The target is a RING-type E3 ubiquitin transferase from Euphorbiaceae, possibly just one domain of it. Its binding site combined a loop running from an exposed glutamate through hydrophobic and further acidic residues, a helical face bearing a tryptophan, and a nearby proline and arginine.

Target sequence: MDILESQSSEHIEEIFLRLPEELAGVYLEEQQKERHQREQTIRNLPPPLDYDTYKTTTSITECAICLDEFGSGDLCRLLPLCKHIYHFECINQWLLEELTCPICRSPIVNP

Starting nanobody (VHH): DVQLVESGGGLVQPGGSLRLSCAASESFFRGSAMAWYRQGPGEQRELVAVIGTKGKIKYADSVKGRFTISRDNAKNMVYLLMSNLRPEDTAVYYCNRYLGGPWGQGTQVTVSS

Folding the sequences together gives this model.
């Protein structure tokens, strides 16, 4: 199928309208597969740890997503490639939308 | 699902005050530090003020003591109270997440006698 040849949103929308049931089914399955792959990538990241674990090895003292300081007992996630640190809840919400570091804008893992 | 609407700009005399408002969708606002930026004629967009989810605030040096940023988490609103306005504050003011996202139309502030 050559829906991928166009890659324009107009062509994708046009094809979706012409073959609604079969093409809609394929499109929805692909969206679900992409979501599951994103969630699997997040689950495979190193587990979040207490900020106190990182305190002596990083100069970062605040989460850039929410702009609040890290406190003792805060669960944090360190991104493995760039080593930037965020509150666990903050970065997980970010990663559900985009698998990049908020500061670096680089991918969080290599493909 | 990201929407930002800035409002409250206008023409004001030097020394005057304006209050800008920013309405954001919940998904854009929730959990994020929010900021005001401005872009004057022929200039790059610059950070004016930022406010964290728990109320931590940082200001550009040029506006400290004159501008106040605030947020209402229940209404998904961010505000910028501008006092003692000067001609150099003339700009289009934009609201966004501190870490960025799509930009709204902005709201024009013009300070002129």
């Amino acid at each position: 199928m050559d829906i991928l040849e166009s890659q324009s949103s107009e062509h994708i929308e046009e094809i979706f309208l012409r073959l609604p049931e079969e093409l809609a089914g394929v499109y929805l399955e692909e969206q679900q597969k992409e979501r599951h792959q994103r969630e699997q990538t997040i689950r495979n990241l190193p587990p979040p740890l207490d900020y106190d674990t990182y305190k002596t090895t990083t100069s970062i003292t605040e989460c850039a997503i929410c702009l609040d300081e890290f406190g003792s007992g805060d669960l944090c996630r360190l991104l493995p490639l760039c080593k930037h640190i965020y509150h666990f809840e903050c970065i997980n919400q970010w990663l559900l939308e985009e698998l990049t570091c908020p500061i670096c804008r680089s991918p969080i893992v290599n493909p | 699902d990201v929407q930002l609407v800035e409002s409250g700009g206008g023409l004001v005399q030097p020394g005057g005050s304006l209050r800008l408002s920013c309405a954001a969708s919940e998904s854009f606002f929730r959990g994020s530090a929010m900021a005001w930026y401005r872009q004057g004629p022929g200039e790059q967009r610059e950070l004016v003020a930022v406010i964290g989810t728990k109320g931590k605030i940082k200001y550009a040096d040029s506006v400290k003591g004159r501008f106040t940023i605030s947020r209402d988490n229940a209404k998904n609103m961010v505000y910028l109270l501008m006092s003692n306005l000067r001609p150099e504050d003339t700009a289009v003011y934009y609201c966004n997440r501190y870490l960025g996202g799509p930009w709204g139309q902005g709201t024009q502030v013009t300070v002129s006698s």

All structures and outcomes here were computed, and none came from an experiment. Numbering runs sequentially along each chain. Every candidate was made from, and compared with, the best design so far, called the parent; mutations are always in the nanobody.

## Candidate 1

Lys54Leu was predicted to bind more weakly. In CDR2, Lys54 had rested against target Asp68, and leucine probably suited that acidic neighbour less well. The variant could not be placed reliably on the target.

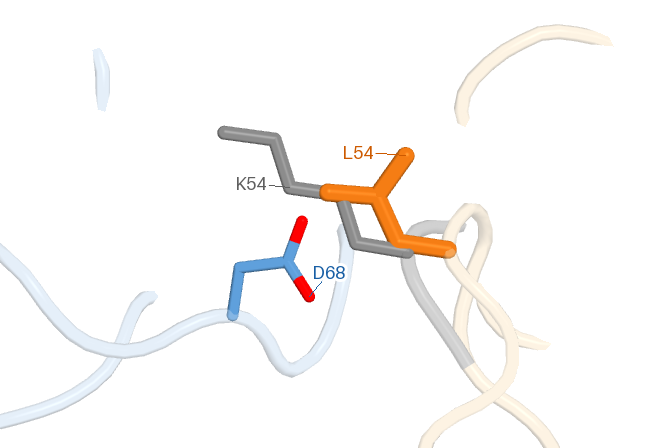
Lys54Leu beside target Asp68, with the old side chain gray, the new one orange and target residues blue. Only one of the repeated predictions is pictured each time, with dashes for its possible hydrogen bonds; the text follows the consensus of the predictions, so the two can differ.

## Candidate 2

Arg97Phe came out far behind in the prediction, with no dependable pose. Arg97, in CDR3, had only grazed target Trp94 and Glu97. Losing a positive charge near the glutamate may have mattered, although such light contact hardly explained so large a drop.

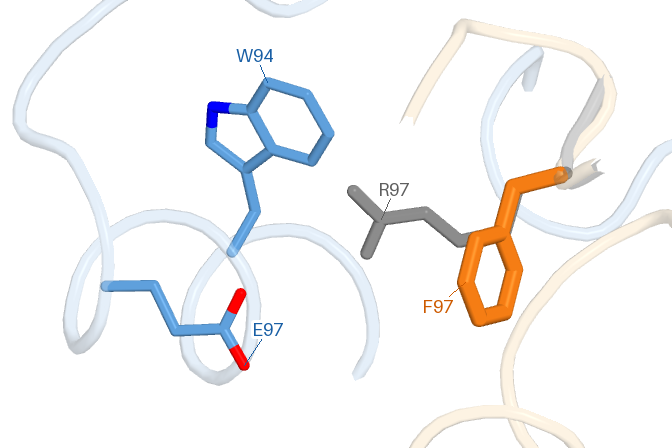
Arg97Phe, overlaid on the parent's pose, near target Trp94 and Glu97.

## Candidate 3

Val50Phe/Thr53Leu was predicted to be strongly deleterious. In CDR2, Val50 had lain against target Leu67, while Thr53 paired its backbone with Cys66 and hydrogen-bonded to Asp68. Either larger side chain might have crowded this loop, but the binding mode was uncertain.

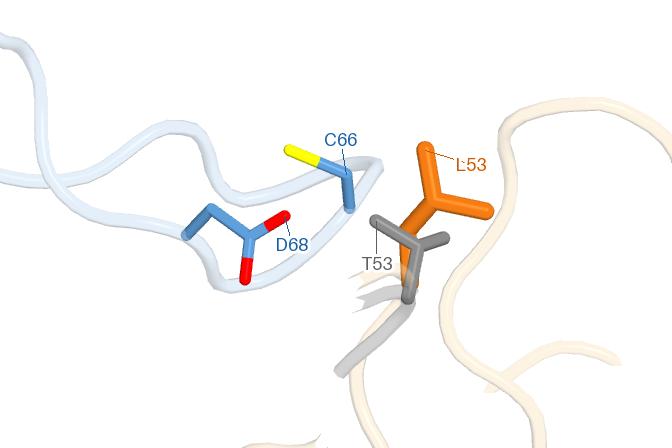
Thr53Leu with target Cys66 and Asp68.

## Candidate 4

Leu99Phe was predicted to be neutral. In CDR3, the ring gave up leucine's contact with target Ala64, kept Ile65 and reached Trp94 and Pro102. The backbone hydrogen bond to Arg105 survived, so this hydrophobic patch seemed to accept extra bulk without rewarding it.

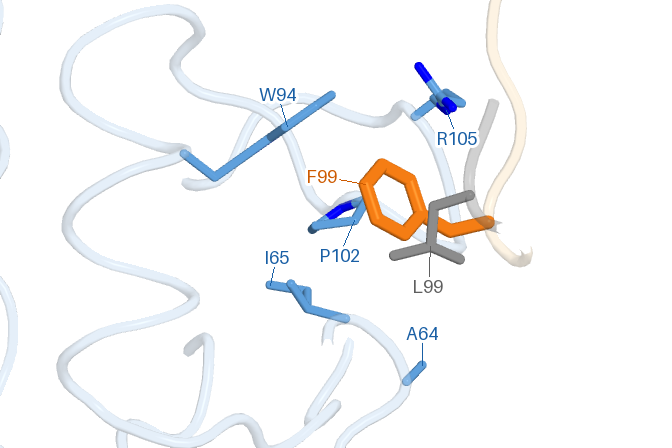
Leu99Phe among target Ala64, Ile65, Trp94, Pro102 and Arg105.

## Candidate 5

Ser32Thr left predicted binding about the same. This CDR1 serine had only brushed target Ile65 and Cys66. Threonine formed a hydrogen bond to the Ile65 backbone, apparently too little to matter.

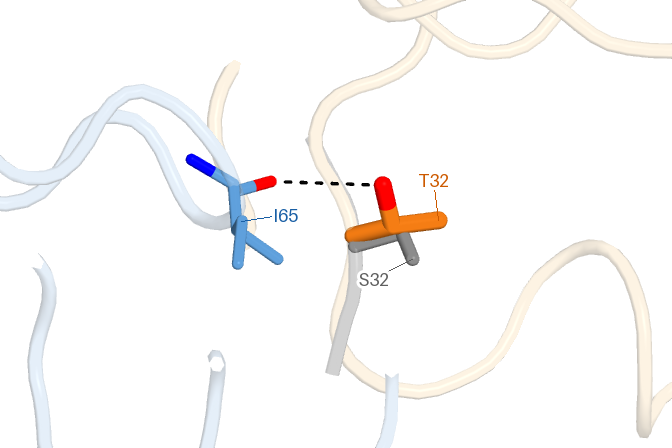
Ser32Thr next to target Ile65.

## Candidate 6

Ser32Leu/Gly52Arg was predicted to bind much more weakly, and its pose was unreliable. Both original residues had sat at the edge of contact, Ser32 by target Ile65 and Cys66, and CDR2's Gly52 by Cys66 and Leu67. Arginine may have lacked room, but the mutations were not separated.

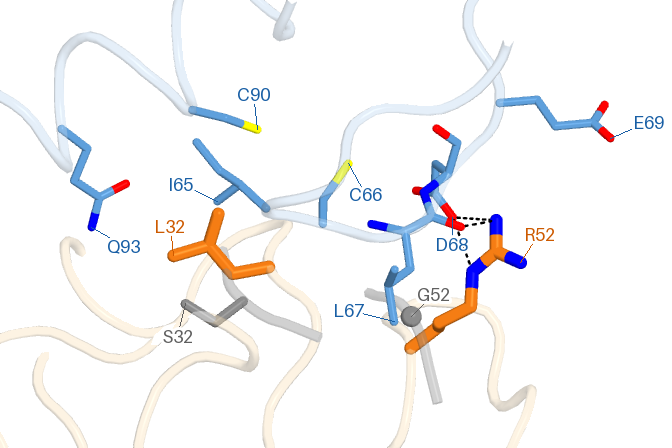
Ser32Leu/Gly52Arg near target Ile65 to Glu69, Cys90 and Gln93.

## Candidate 7

With Ala33Val/Lys56Asn, the prediction put the design far behind, without a trustworthy pose. CDR1's Ala33 had paired backbones with target Ile65 and touched Cys66, while CDR2's Lys56 formed a salt bridge with Glu69. Crowding by valine or the lost charge could each have contributed.

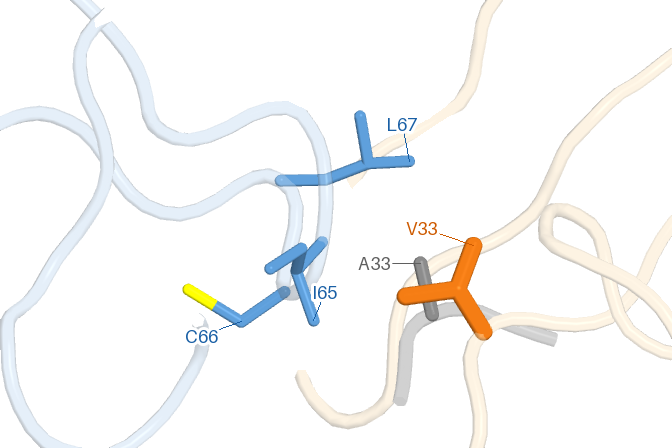
Ala33Val beside target Ile65, Cys66 and Leu67.

## Candidate 8

Thr53Val/Leu99Arg came out level in the prediction. Val53 kept both backbone pairing and packing with target Cys66 but lost the hydrogen bond to Asp68. Arg99 moved from Ala64 and Ile65 to Pro102 and Ile103, still bonded to Arg105. Elsewhere, nanobody Arg97 gained a salt bridge to Glu98 while Lys56 lost its bridge to Glu69, so gains and losses may have cancelled.

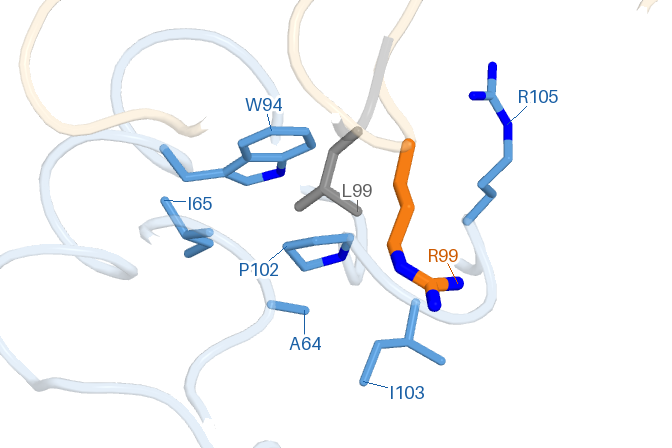
Leu99Arg with target Ala64, Ile65, Trp94, Pro102, Ile103 and Arg105.

## Candidate 9

Ala33Arg/Leu99Arg was predicted to be highly deleterious, and no convincing complex emerged. Arg99 had been tolerated in the previous pairing, which cast suspicion on Arg33. A long side chain there could have disrupted alanine's close approach to target Ile65 and Cys66.

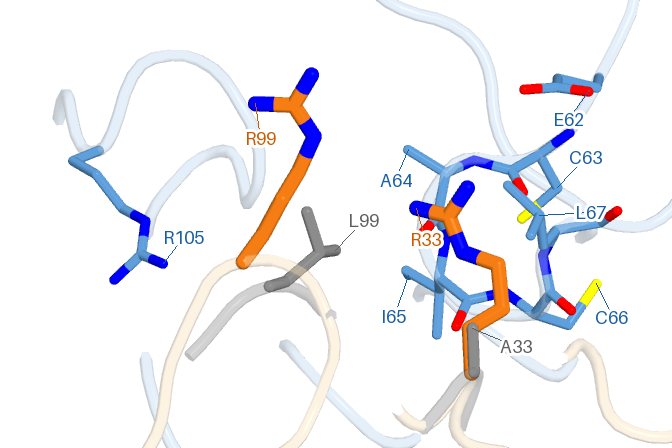
Ala33Arg/Leu99Arg, overlaid on the parent's pose, near target Glu62 to Leu67 and Arg105.

## Candidate 10

Ser32Phe was predicted to bind more tightly and became the parent. Where serine had scarcely reached the target, phenylalanine packed against Ile65, Gln93 and Trp94. The ring probably helped by burying nonpolar surface between the target's loop and helix.

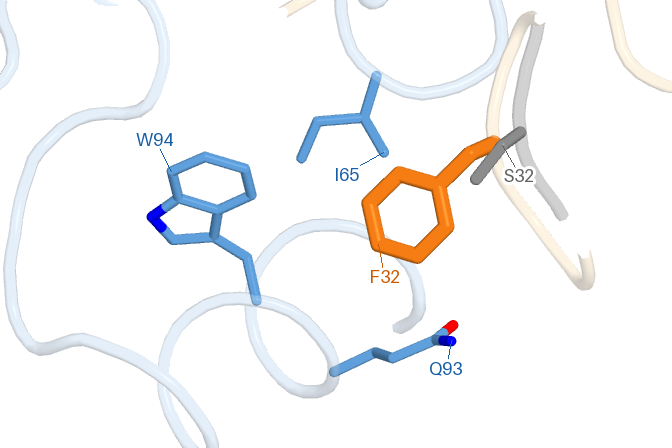
Ser32Phe with target Ile65, Gln93 and Trp94.

## Candidate 11

Phe32Leu/Ile51Val fell far behind in the prediction and had no reliable pose. It removed the ring contacting target Ile65, Gln93 and Trp94, and shortened a CDR2 residue that merely grazed Leu67. Losing the ring seemed the likelier cause, though neither mutation was tested alone.

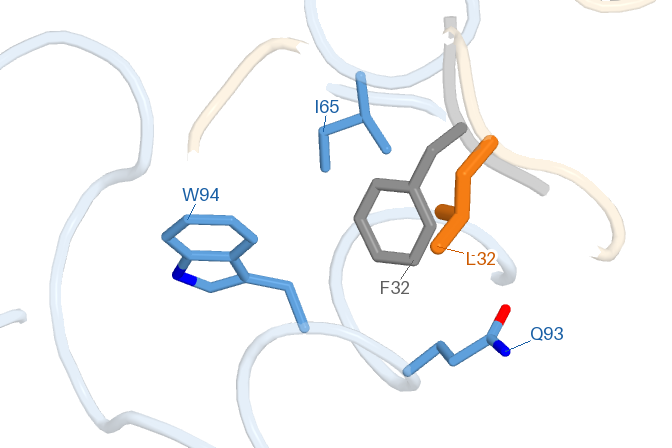
Phe32Leu with target Ile65, Gln93 and Trp94.

## Candidate 12

For Gly31Phe, the predicted effect was neutral. The CDR1 glycine had made little contact, whereas phenylalanine lay on target Glu89, Cys90 and Gln93, and nanobody Ala33 also reached Leu67. Loss of the backbone hydrogen bond from nanobody Arg30 to Gln93 may have offset this packing.

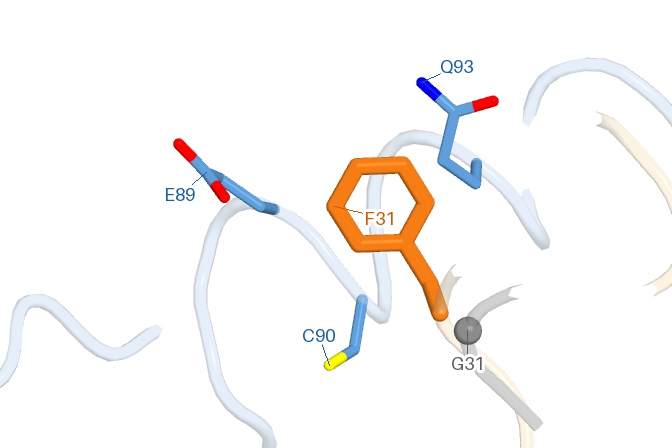
Gly31Phe against target Glu89, Cys90 and Gln93.

## Candidate 13

Ser27Tyr/Lys54Asn was predicted to bind more weakly. Like the serine, Tyr27 in CDR1 stayed on the fringe of target Gln93 and Glu97. Asn54 still touched Asp68 and added a hydrogen bond, which perhaps could not replace lysine's charge, as Lys54Leu had also suggested.

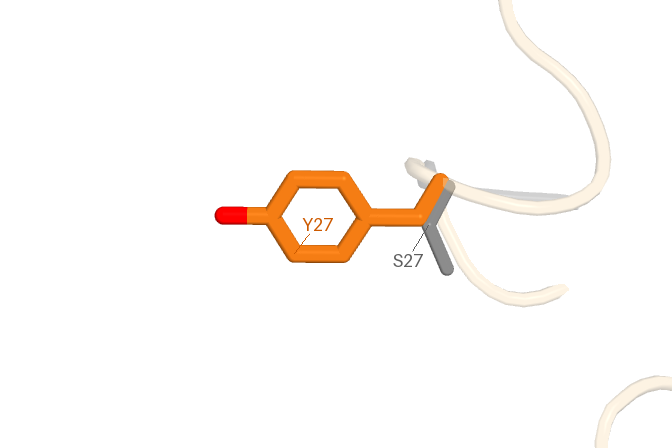
Ser27Tyr, with no target residue near enough to be drawn.

## Candidate 14

Gly31Pro/Leu99Asn came out behind in the prediction. Pro31 gained packing on target Cys90 and Gln93, but Asn99 lost Ala64, Ile65 and Pro102, retaining only the bond to Arg105. Nanobody Arg30 also lost its bond to Gln93, Thr53 its packing on Cys66, and Arg97 a salt bridge to Glu97. These scattered losses plausibly outweighed the gain.

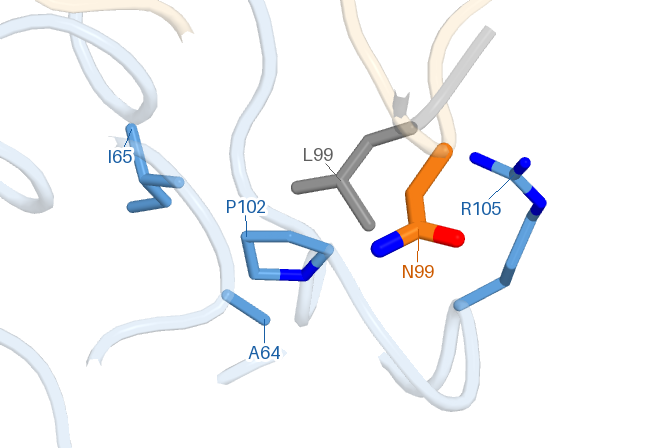
Leu99Asn with target Ala64, Ile65, Pro102 and Arg105.

## Candidate 15

Ser27Arg/Ile51Val was predicted to be neutral. Arg27 hardly reached target Glu97, and Val51 remained marginal to Leu67. Tolerance of Val51 here strengthened the inference that Phe32Leu had driven the drop in candidate 11.

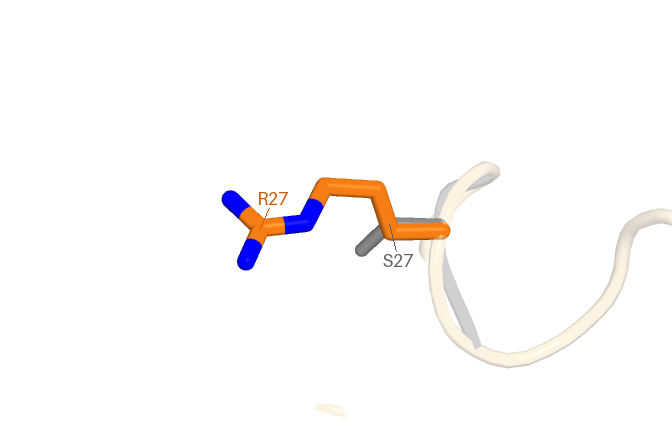
Ser27Arg, with the parent overlaid on the new pose and no target residue close enough to draw.

## Candidate 16

Lys58Arg/Leu99Ser was predicted to be beneficial and was carried forward. In CDR2, Arg58 preserved the salt bridge to target Glu62. Ser99 kept Ile65, Pro102 and the Arg105 bond and exchanged Ala64 for Trp94, which nanobody Phe32 stopped touching. Arginine might have engaged the glutamate better, but the contacts did not clearly explain the gain or assign it to either mutation.

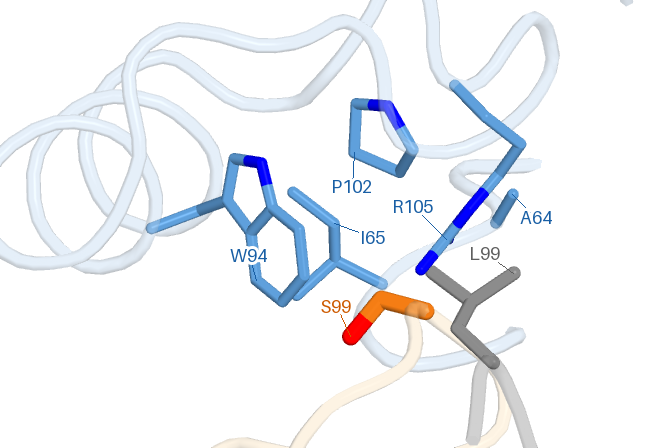
Leu99Ser among target Ala64, Ile65, Trp94, Pro102 and Arg105.

## Candidate 17

Gly31Phe/Ser99Val came out ahead in the prediction and was kept. Phe31 packed on target Glu89 and Gln93, again at the cost of nanobody Arg30's bond to Gln93. Val99 added Ala64 to serine's contacts, and Phe32 regained Trp94. Because Gly31Phe alone had been neutral on an earlier parent, valine's compact hydrophobic fit may have helped, alone or together with the ring.

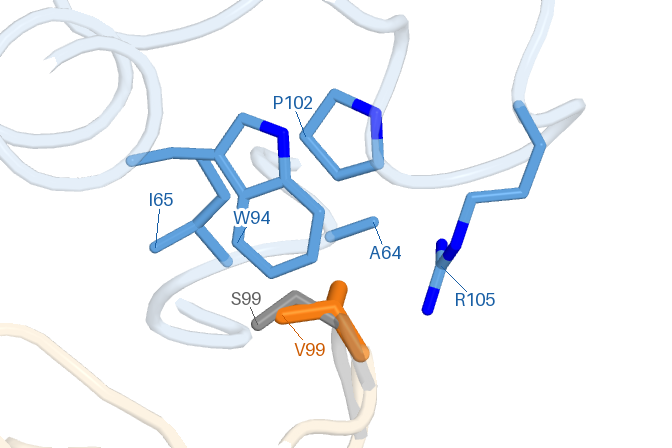
Ser99Val among target Ala64, Ile65, Trp94, Pro102 and Arg105.

## The best design

Candidate 17 was the best overall, carrying Gly31Phe/Ser32Phe/Lys58Arg/Leu99Val relative to the start. It was predicted to bind much more tightly than the starting nanobody, with a confidently modelled interface.

Final sequence: DVQLVESGGGLVQPGGSLRLSCAASESFFRFFAMAWYRQGPGEQRELVAVIGTKGKIRYADSVKGRFTISRDNAKNMVYLLMSNLRPEDTAVYYCNRYVGGPWGQGTQVTVSS

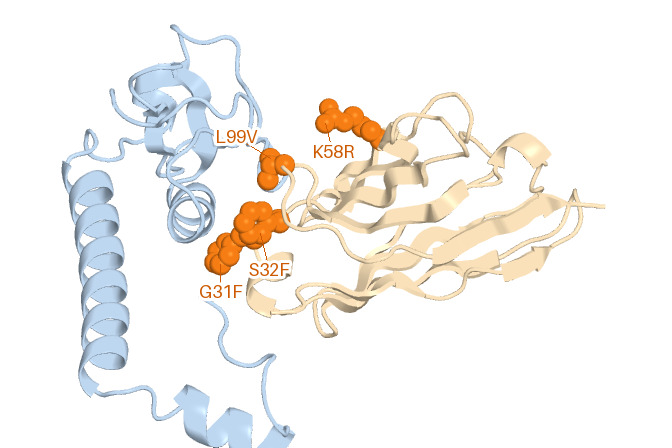
The final complex, with the target pale blue, the nanobody pale orange and side chains that differ from the start as orange spheres.

## What the target wants

The predictions favored a nanobody held close to the target loop, with Ala33 and Thr53 pairing backbones with Ile65 and Cys66, and Val50 and Tyr98 covering Leu67. Phenylalanine at nanobody position 32, against Ile65, Gln93 and Trp94, was the only mutation predicted to help by itself. Position 99 accepted varied side chains and kept its backbone bond to Arg105 in every reliable pose. The best design used valine there, with Phe31 on the target helix.

Positive charges were favored around this core. In the final model, nanobody Lys54 bridged to target Asp68, both Lys56 and Arg58 to Glu62, and Arg97 to Glu97 while also packing on Trp94.

The predictions argued against replacing Lys54 or Arg97 with uncharged residues. They also disfavored leucine at 32 and added bulk at 33, 50, 52 or 53, although that evidence came entirely from paired mutations. Changes at the peripheral positions 27 and 51 brought no predicted benefit.